# Single and paired substitutions in a minibinder against a RidA family protein

The target is a RidA family protein from Vibrio superstes, possibly a single domain of it. The site considered here comprises an N-terminal helix and nearby helical, strand and loop residues.

Target sequence: MPERLGEWNFVKILELGNYLMNHIQEKPLFSLGVSDNSVLVTAGCFDPKFKETESVYDQAMATFSVLDGVLAEAGLDKSNVMSASVWLPLRETCGNGPTIAADDAAEFNKAWNEYWGELAKPARDTVGVGFVFPEFLCEIKFIASHSKA

Starting minibinder, 93 residues: DAQEMRIAANMLAYWKAKAEEAGDPKLAKIIEETLEGMKGDDAEQKRVYLKNLKKLLKYLPGVTEDQLKKLSASQLRNVLVYVVKQAVKDAEQ

This is the structural model for those sequences.
């Protein structure tokens, strides 16, 4: 289905022709990515089959596949990524309260290293969170630049 | 701008593959012709973009060919990338 059905006017055609904003995989409440002429910002992405995928490693790899699709739809690839935000569940108790489980961190870092391979890795932050569903083990957001080497 | 041209070509290549996966060879051919036309000068580019936009005008309801002819080659390219995206999404249904 076309995303912008309705009457167009010349002002709207000029705005489209000037490539002001590209909404990627637009949903009622958010877009999976938004890109302009400088950057792509993704939503926090996750494994669409998270209830069937029991490991952090597998959910991370599936999430990277989702992110690759958003990048590709923006005309980019993983070499354009500048920053990654990573959310992992608080499902271990250590010291002063809940924390990311050591095994989960290790599994995520394994997937992370495999995903980037020999490419330079982007900036990254990793934060422990409470997810809505207990099966939900990983969420990742990219910010990417349209610049290429 | 060379950066905009490279991004547009990558996006069109992505949608061409999706059109092929959706079983729409006519749309894939439109996209391929567009990619080839991008290699030409401004006049060749505008000719190809306008030709292919005419085939896909249903995605721009109320827009006339005369309005499109007023746009630059780069503006027409960006409009065509948008329209191609919409057409491929239809083919995937």
């Amino acid at each position: 289905m076309p995303e912008r059905l309705g009457e167009w006017n010349f002002v709207k055609i000029l705005e489209l022709g000037n490539y002001l904003m590209n909404h990627i995989q637009e949903k009622p409440l958010f877009s999976l990515g938004v890109s302009d002429n400088s950057v792509l910002v993704t939503a926090g992405c996750f494994d669409p089959k998270f209830k069937e995928t029991e490991s952090v490693y597998d959910q991370a790899m599936a999430t990277f596949s989702v992110l690759d699709g958003v990048l590709a739809e923006a005309g980019l690839d993983k070499s354009n990524v500048m920053s990654a935000s990573v959310w992992l569940p608080l499902r271990e108790t250590c010291g002063n309260g809940p924390t990311i489980a050591a095994d989960d961190a290790a599994e995520f870092n394994k997937a992370w290293n495999e995903y980037w391979g020999e490419l330079a890795k982007p900036a990254r932050d990793t934060v422990g969170v409470g997810f809505v569903f207990p099966e939900f083990l990983c969420e990742i957001k990219f910010i990417a630049s349209h610049s290429k080497a | 701008d060379a950066q905009e041209m490279r991004i547009a070509a990558n996006m069109l290549a992505y949608w061409k593959a999706k059109a092929e996966e959706a079983g729409d060879p006519k749309l894939a051919k439109i996209i391929e012709e567009t990619l080839e036309g991008m290699k030409g000068d401004d006049a060749e580019q505008k000719r190809v973009y306008l030709k292919n936009l005419k085939k896909l005008l249903k995605y721009l309801p109320g827009v006339t060919e005369d309005q499109l002819k007023k746009l630059s080659a780069s503006q027409l390219r960006n409009v065509l990338v948008y329209v191609v995206k919409q057409a491929v999404k239809d083919a995937e249904q």

All structures and binding effects, however plausible, are computed rather than measured. Substitutions always refer to the binder, and each design builds on the best design so far.

## 1. P61→F

Binder P61 lies in a loop and has no assignable contacts, because the starting design cannot be reliably placed on the target. The variant is predicted to lose affinity. Its placement is also uncertain, so contacts cannot explain the loss.

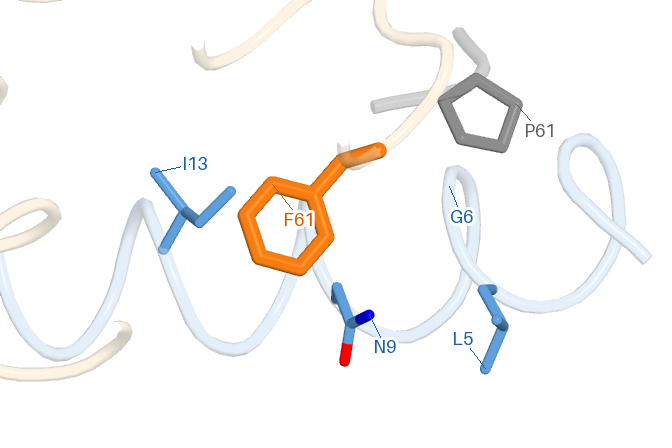
P61→F near target L5, G6, N9 and I13 (blue), with the old side chain gray, the new one orange and the old binder overlaid on the new pose. Each close-up shows one of several predicted models, with close polar atoms joined by dashes; the text follows the consensus of the predictions, so the two can differ.

## 2. L60→I + Q93→R

Binder loop residues L60 and Q93 likewise have no known partners. Predicted target engagement is comparable to that of the starting design, which is retained. The binding mode remains unresolved.

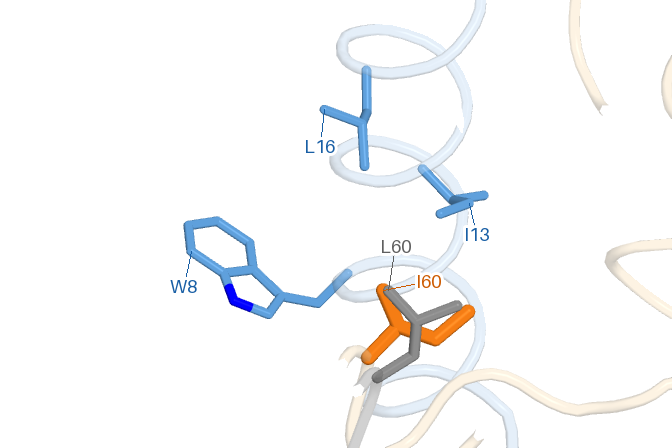
L60→I with target W8, I13 and L16.

## 3. E4→A + I7→V

Binder E4 and I7 sit in helix 1, without defined contacts. The substitutions are predicted to leave the binder far better able to bind, and both are carried forward. A defined complex emerges, in which V7 rests against target N37 and H146 and A4 grazes N37. Smaller side chains may let the helix settle against these loops, although neither change is tested alone.

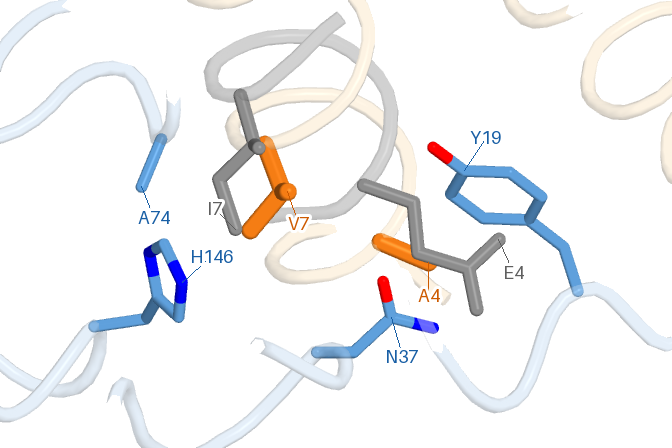
E4→A + I7→V with target Y19, N37, A74 and H146.

## 4. Y82→L

Binder Y82, in helix 5, lies against target L16. Modelled recognition in the variant is about equal to that of design 3, which remains the best design so far. L82 reaches target L16 and L20, while binder V79 loses target L16 and binder K85 loses its salt bridge to target E73. An aliphatic side chain seems sufficient for this leucine patch.

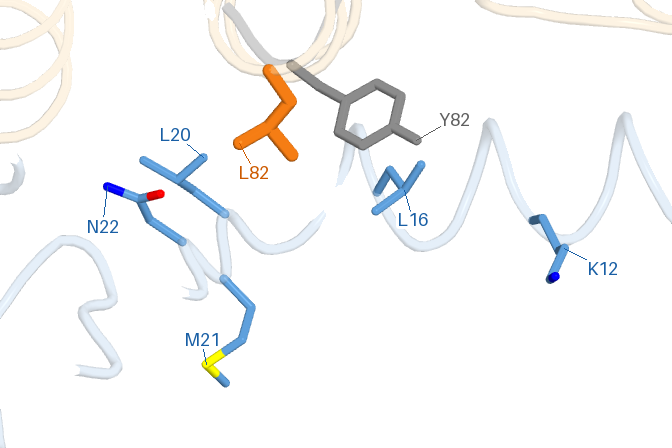
Y82→L with target K12, L16, L20, M21 and N22.

## 5. R6→Q + Y14→R

In binder helix 1, R6 hydrogen-bonds to the backbone of target H146, and Y14 covers target A72 and E73. The variant is expected to bind far more weakly than design 3. It has no reliable placement. Losing either interaction could be responsible, and this pair does not separate them.

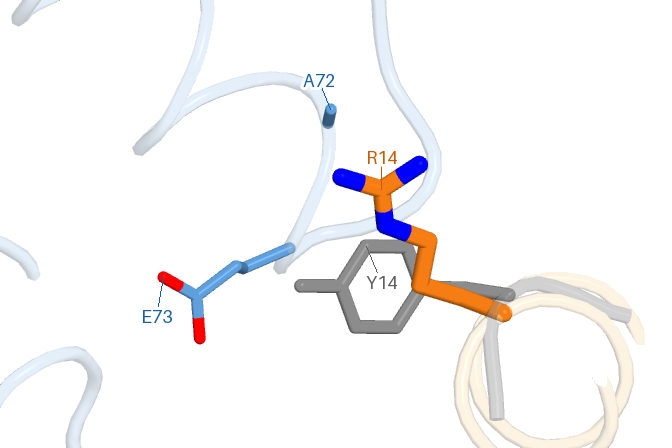
Y14→R with target A72 and E73.

## 6. A4→F

Binder A4 only brushes target N37. A4→F is expected to leave binding essentially unchanged, and alanine is kept. F4 lies against target N37 and H146, but binder Q3 shifts from those residues to target S147, and binder V7 exchanges target N37 for L76. The ring appears to redistribute contacts without a net benefit.

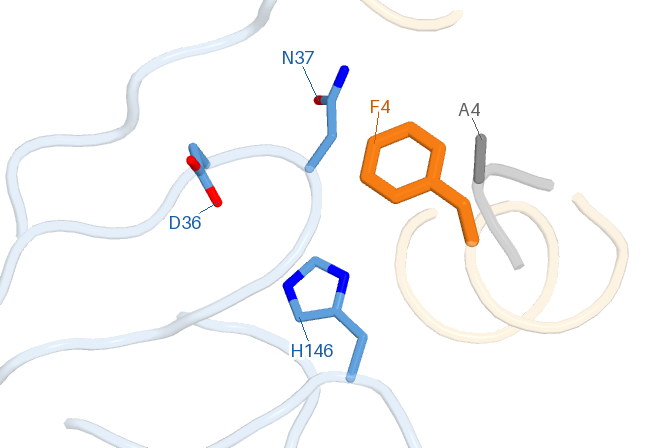
A4→F with target D36, N37 and H146.

## 7. Y14→V

The ring of binder Y14 rests on target A72 and E73. The variant roughly keeps its predicted affinity and is not adopted. V14 scarcely reaches E73, and binder W15 and K85 lose contacts. New interactions may compensate: binder N10 hydrogen-bonds to the target E73 backbone, and K85 pairs with target E26.

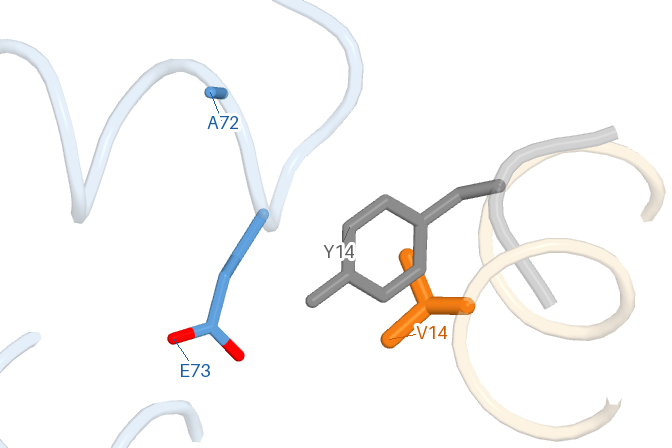
Y14→V with target A72 and E73.

## 8. M11→R + P61→L

Binder M11, in helix 1, contacts target N22, while the P61 backbone hydrogen-bonds to target N9. Computed engagement is reduced relative to design 3. R11 adds a hydrogen bond to N22 as binder K85 loses its own, and L61 trades the N9 bond for packing against target W8 and I13. The lost bonds may outweigh the added contacts, but neither substitution can be singled out.

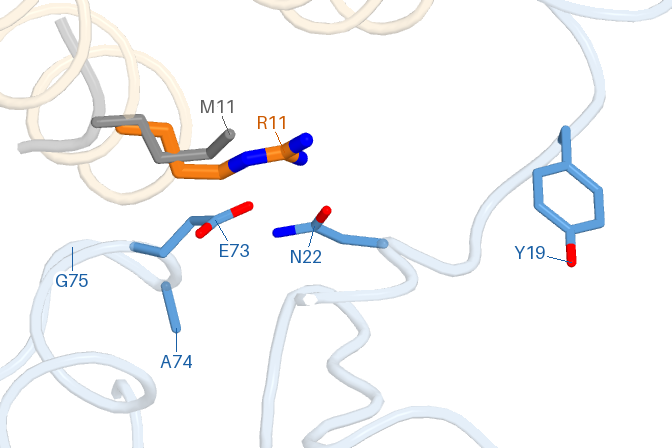
M11→R with target Y19, N22, E73, A74 and G75.

## 9. A4→E + V7→T

Binder A4 skims target N37, and V7 sits against target N37 and H146. The pair is predicted to leave the binder less able to bind than design 3. E4 stays marginal, while T7 makes only glancing contact with target A74, G75 and H146. Replacing a valine methyl with a hydroxyl probably loosens the packing, though the added charge may also matter.

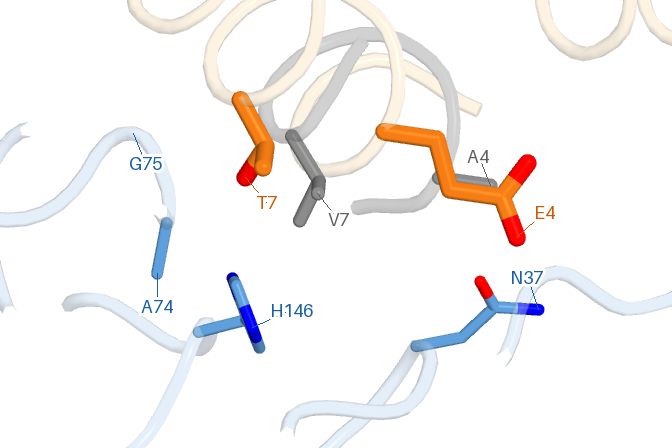
A4→E + V7→T with target N37, A74, G75 and H146.

## 10. V7→L + L60→V

Binder V7 contacts target N37 and H146, and L60 contacts target I13. Modelled recognition is far poorer than in design 3. V60 still reaches I13, but L7 keeps only H146, and binder Q3 loses its hydrogen bond to the N37 backbone. The longer leucine may displace helix 1, although a cost from shortening residue 60 cannot be excluded.

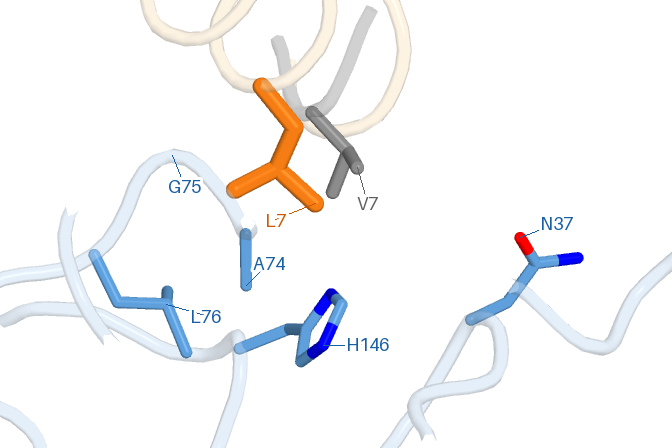
V7→L with target N37, A74, G75, L76 and H146.

## 11. Q75→L

Binder Q75, in helix 5, lies over target G17. The variant is expected to show much weaker binding than design 3. L75 touches target G17 and N18, while binder V79 loses target L16. A branched, nonpolar side chain may suit the neighbouring asparagine poorly, but these modest contact changes do not explain so large a loss.

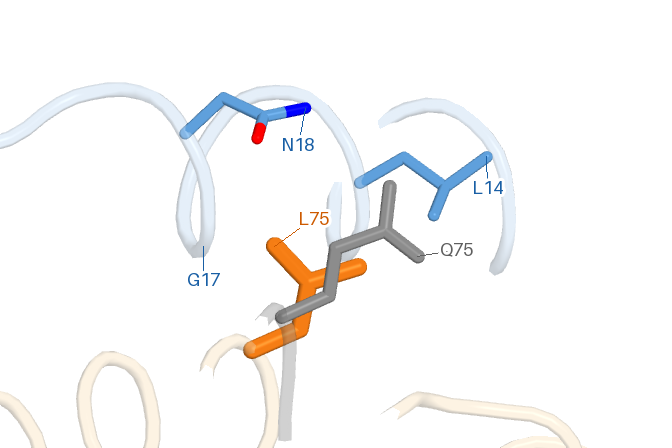
Q75→L with target L14, G17 and N18.

## 12. Y14→L + Q75→H

Binder Y14 meets target A72 and E73, and Q75 meets target G17. The pair is expected to weaken binding greatly, and no dependable complex is obtained. Because position 14 tolerates valine and position 75 is sensitive to leucine, histidine is a plausible but unproven cause.

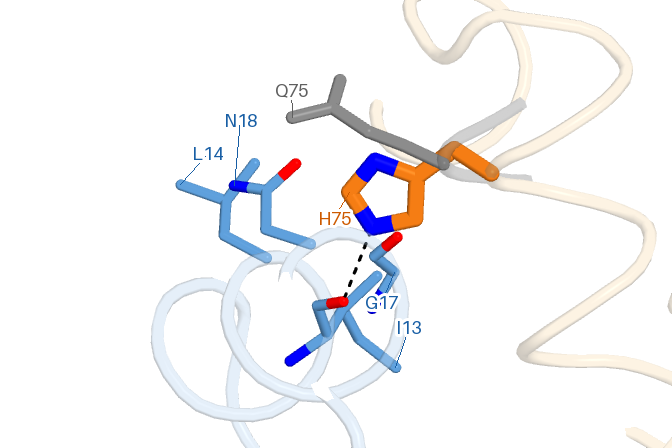
Q75→H with target I13, L14, G17 and N18.

## 13. Y14→H

Binder Y14 lies against A72 and E73 at the end of a target helix. The variant is predicted to lose affinity relative to design 3. H14 keeps both contacts and hydrogen-bonds to the A72 backbone, while binder Q3 loses target H146 and binder K85 its salt bridge. That bridge also disappears without penalty in designs 4 and 7, so the cost may instead come from partly burying a more polar ring.

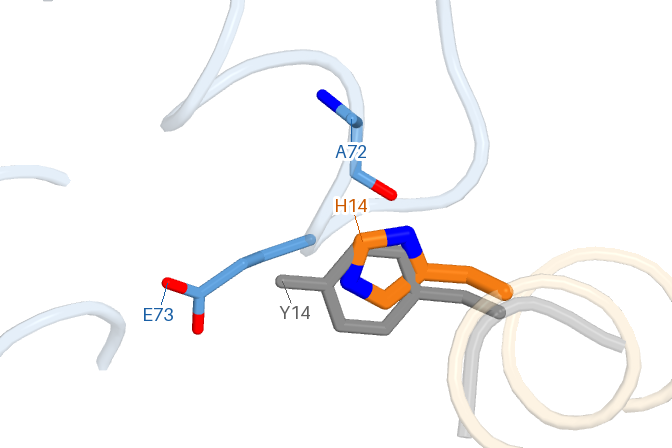
Y14→H with target A72 and E73.

## 14. Q67→W + K85→Y

Binder Q67, in helix 4, contacts target F10. K85, in helix 5, hydrogen-bonds to target N22 and the H23 backbone and pairs with target E73. Predicted engagement falls far below that of design 3, and the variant cannot be placed with confidence. Tyrosine probably cannot reproduce the lysine's polar network, and tryptophan may crowd F10.

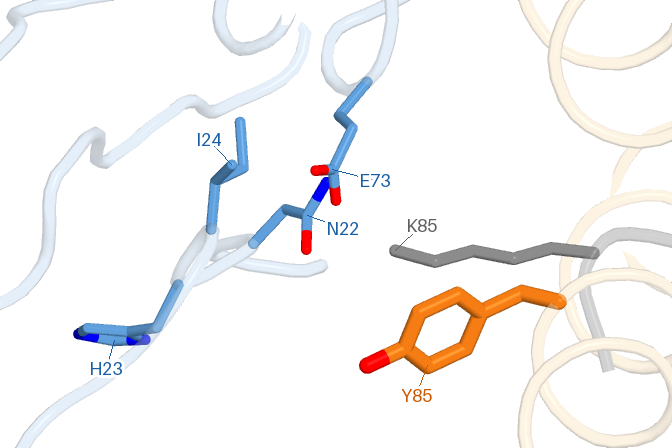
K85→Y with target N22, H23, I24 and E73.

## 15. M11→I

Binder M11 leans on target N22. M11→I is predicted to leave the binder better able to bind, making this the best design so far. I11 lightly touches target N22, E73, A74 and G75. Such slight contacts do not establish a cause, but a compact, less flexible hydrophobic side chain may fit here at lower entropic cost.

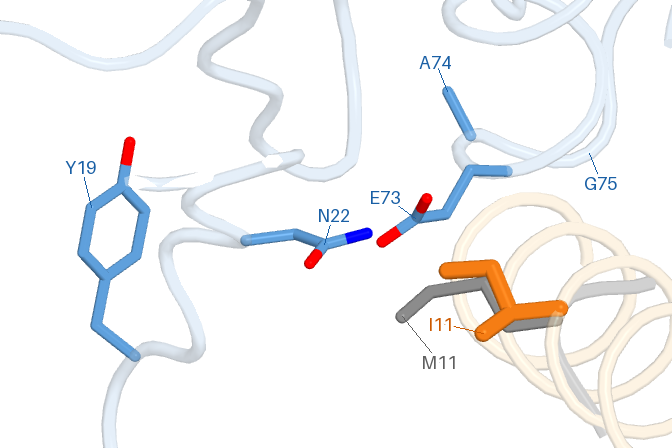
M11→I with target Y19, N22, E73, A74 and G75.

## 16. Q3→H + L68→A

Binder Q3, in helix 1, hydrogen-bonds to the target N37 backbone and contacts target H146, while L68, in helix 4, grazes target I13. Modelled recognition about equals that of design 15, which is retained. H3 preserves both interactions, although binder V7 loses N37. A68 makes no consistent contact, and binder L71 now meets I13, possibly compensating.

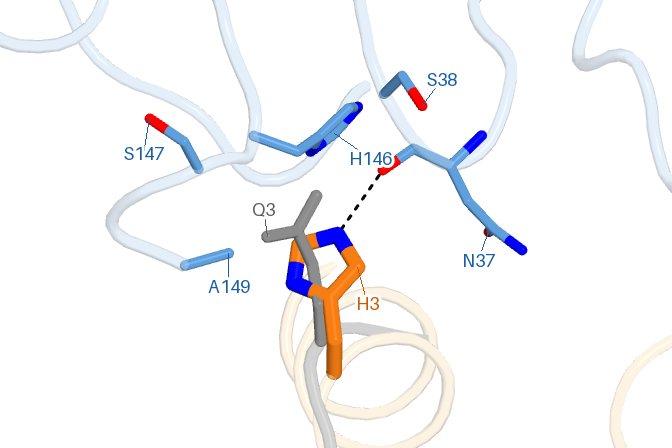
Q3→H with target N37, S38, H146, S147 and A149.

## 17. P61→E + V63→F

In the binder loop, the P61 backbone bonds to target N9, and V63 nestles against target N9 and I13. The variant is expected to bind far more weakly than design 15. It adopts no well-defined binding mode. Removing proline may loosen the loop, and phenylalanine may be too bulky, but their effects are not separated.

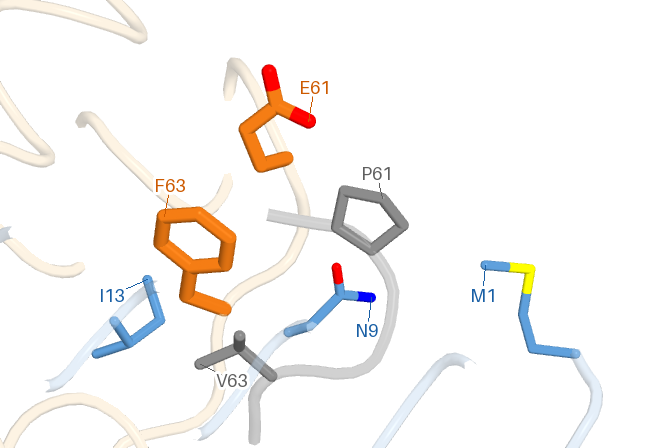
P61→E + V63→F overlaid on the earlier design's pose, with target M1, N9 and I13.

## 18. Y14→R

Binder Y14 still rests on target A72 and E73. Y14→R is expected to weaken binding greatly relative to design 15. Reliable placement is lost, suggesting that this substitution alone could account for design 5. Despite the nearby target glutamate, the position seems to suit a largely nonpolar side chain better than a flexible, charged one.

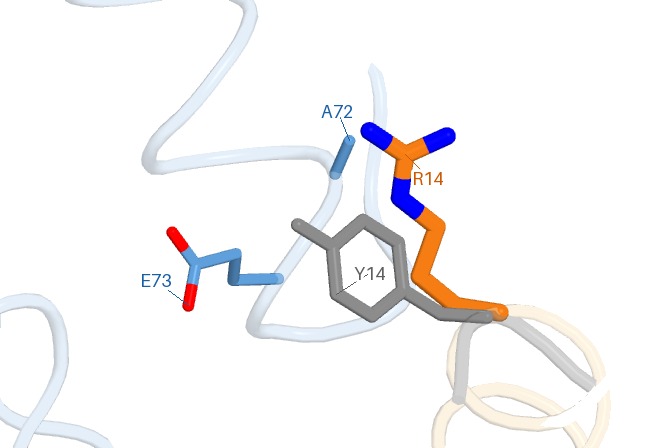
Y14→R with target A72 and E73.

## The final design and what the target favours

Design 15 is the overall best. It carries E4→A + I7→V + M11→I, has a confidently modelled interface and is predicted to bind far better than the starting design.

Final sequence: DAQAMRVAANILAYWKAKAEEAGDPKLAKIIEETLEGMKGDDAEQKRVYLKNLKKLLKYLPGVTEDQLKKLSASQLRNVLVYVVKQAVKDAEQ

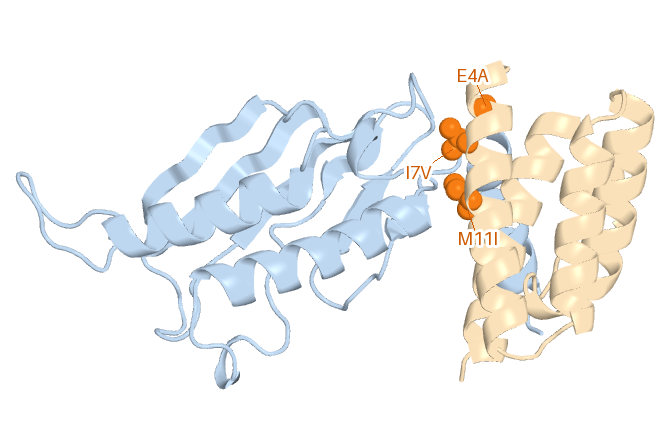
The final complex, with the target pale blue, the binder pale orange and the side chains changed by E4→A + I7→V + M11→I as orange spheres.

In binder helix 1, the predictions favour compact hydrophobic residues: valine at position 7, against target N37 and H146, and isoleucine at 11. Position 4 accepts alanine or phenylalanine. Position 14, facing target A72 and E73, accepts tyrosine or valine, whereas histidine and especially arginine are disfavoured.

Along the target's N-terminal helix, they favour keeping binder L60, P61 and V63 against target N9 and I13, glutamine at 75 beside target G17 and N18, and tyrosine or leucine at 82 on target L16. Binder K85 supplies polar links to target N22, H23 and E73, although its salt bridge appears dispensable.

The predictions argue against leucine at 75 and phenylalanine at 61. On evidence from paired substitutions only, they also discourage a larger or polar residue at 7, arginine at 11, histidine at 75 and bulky aromatics at 63, 67 and 85. Overall, they favour side chains of suitable size and polarity over those that simply add contacts.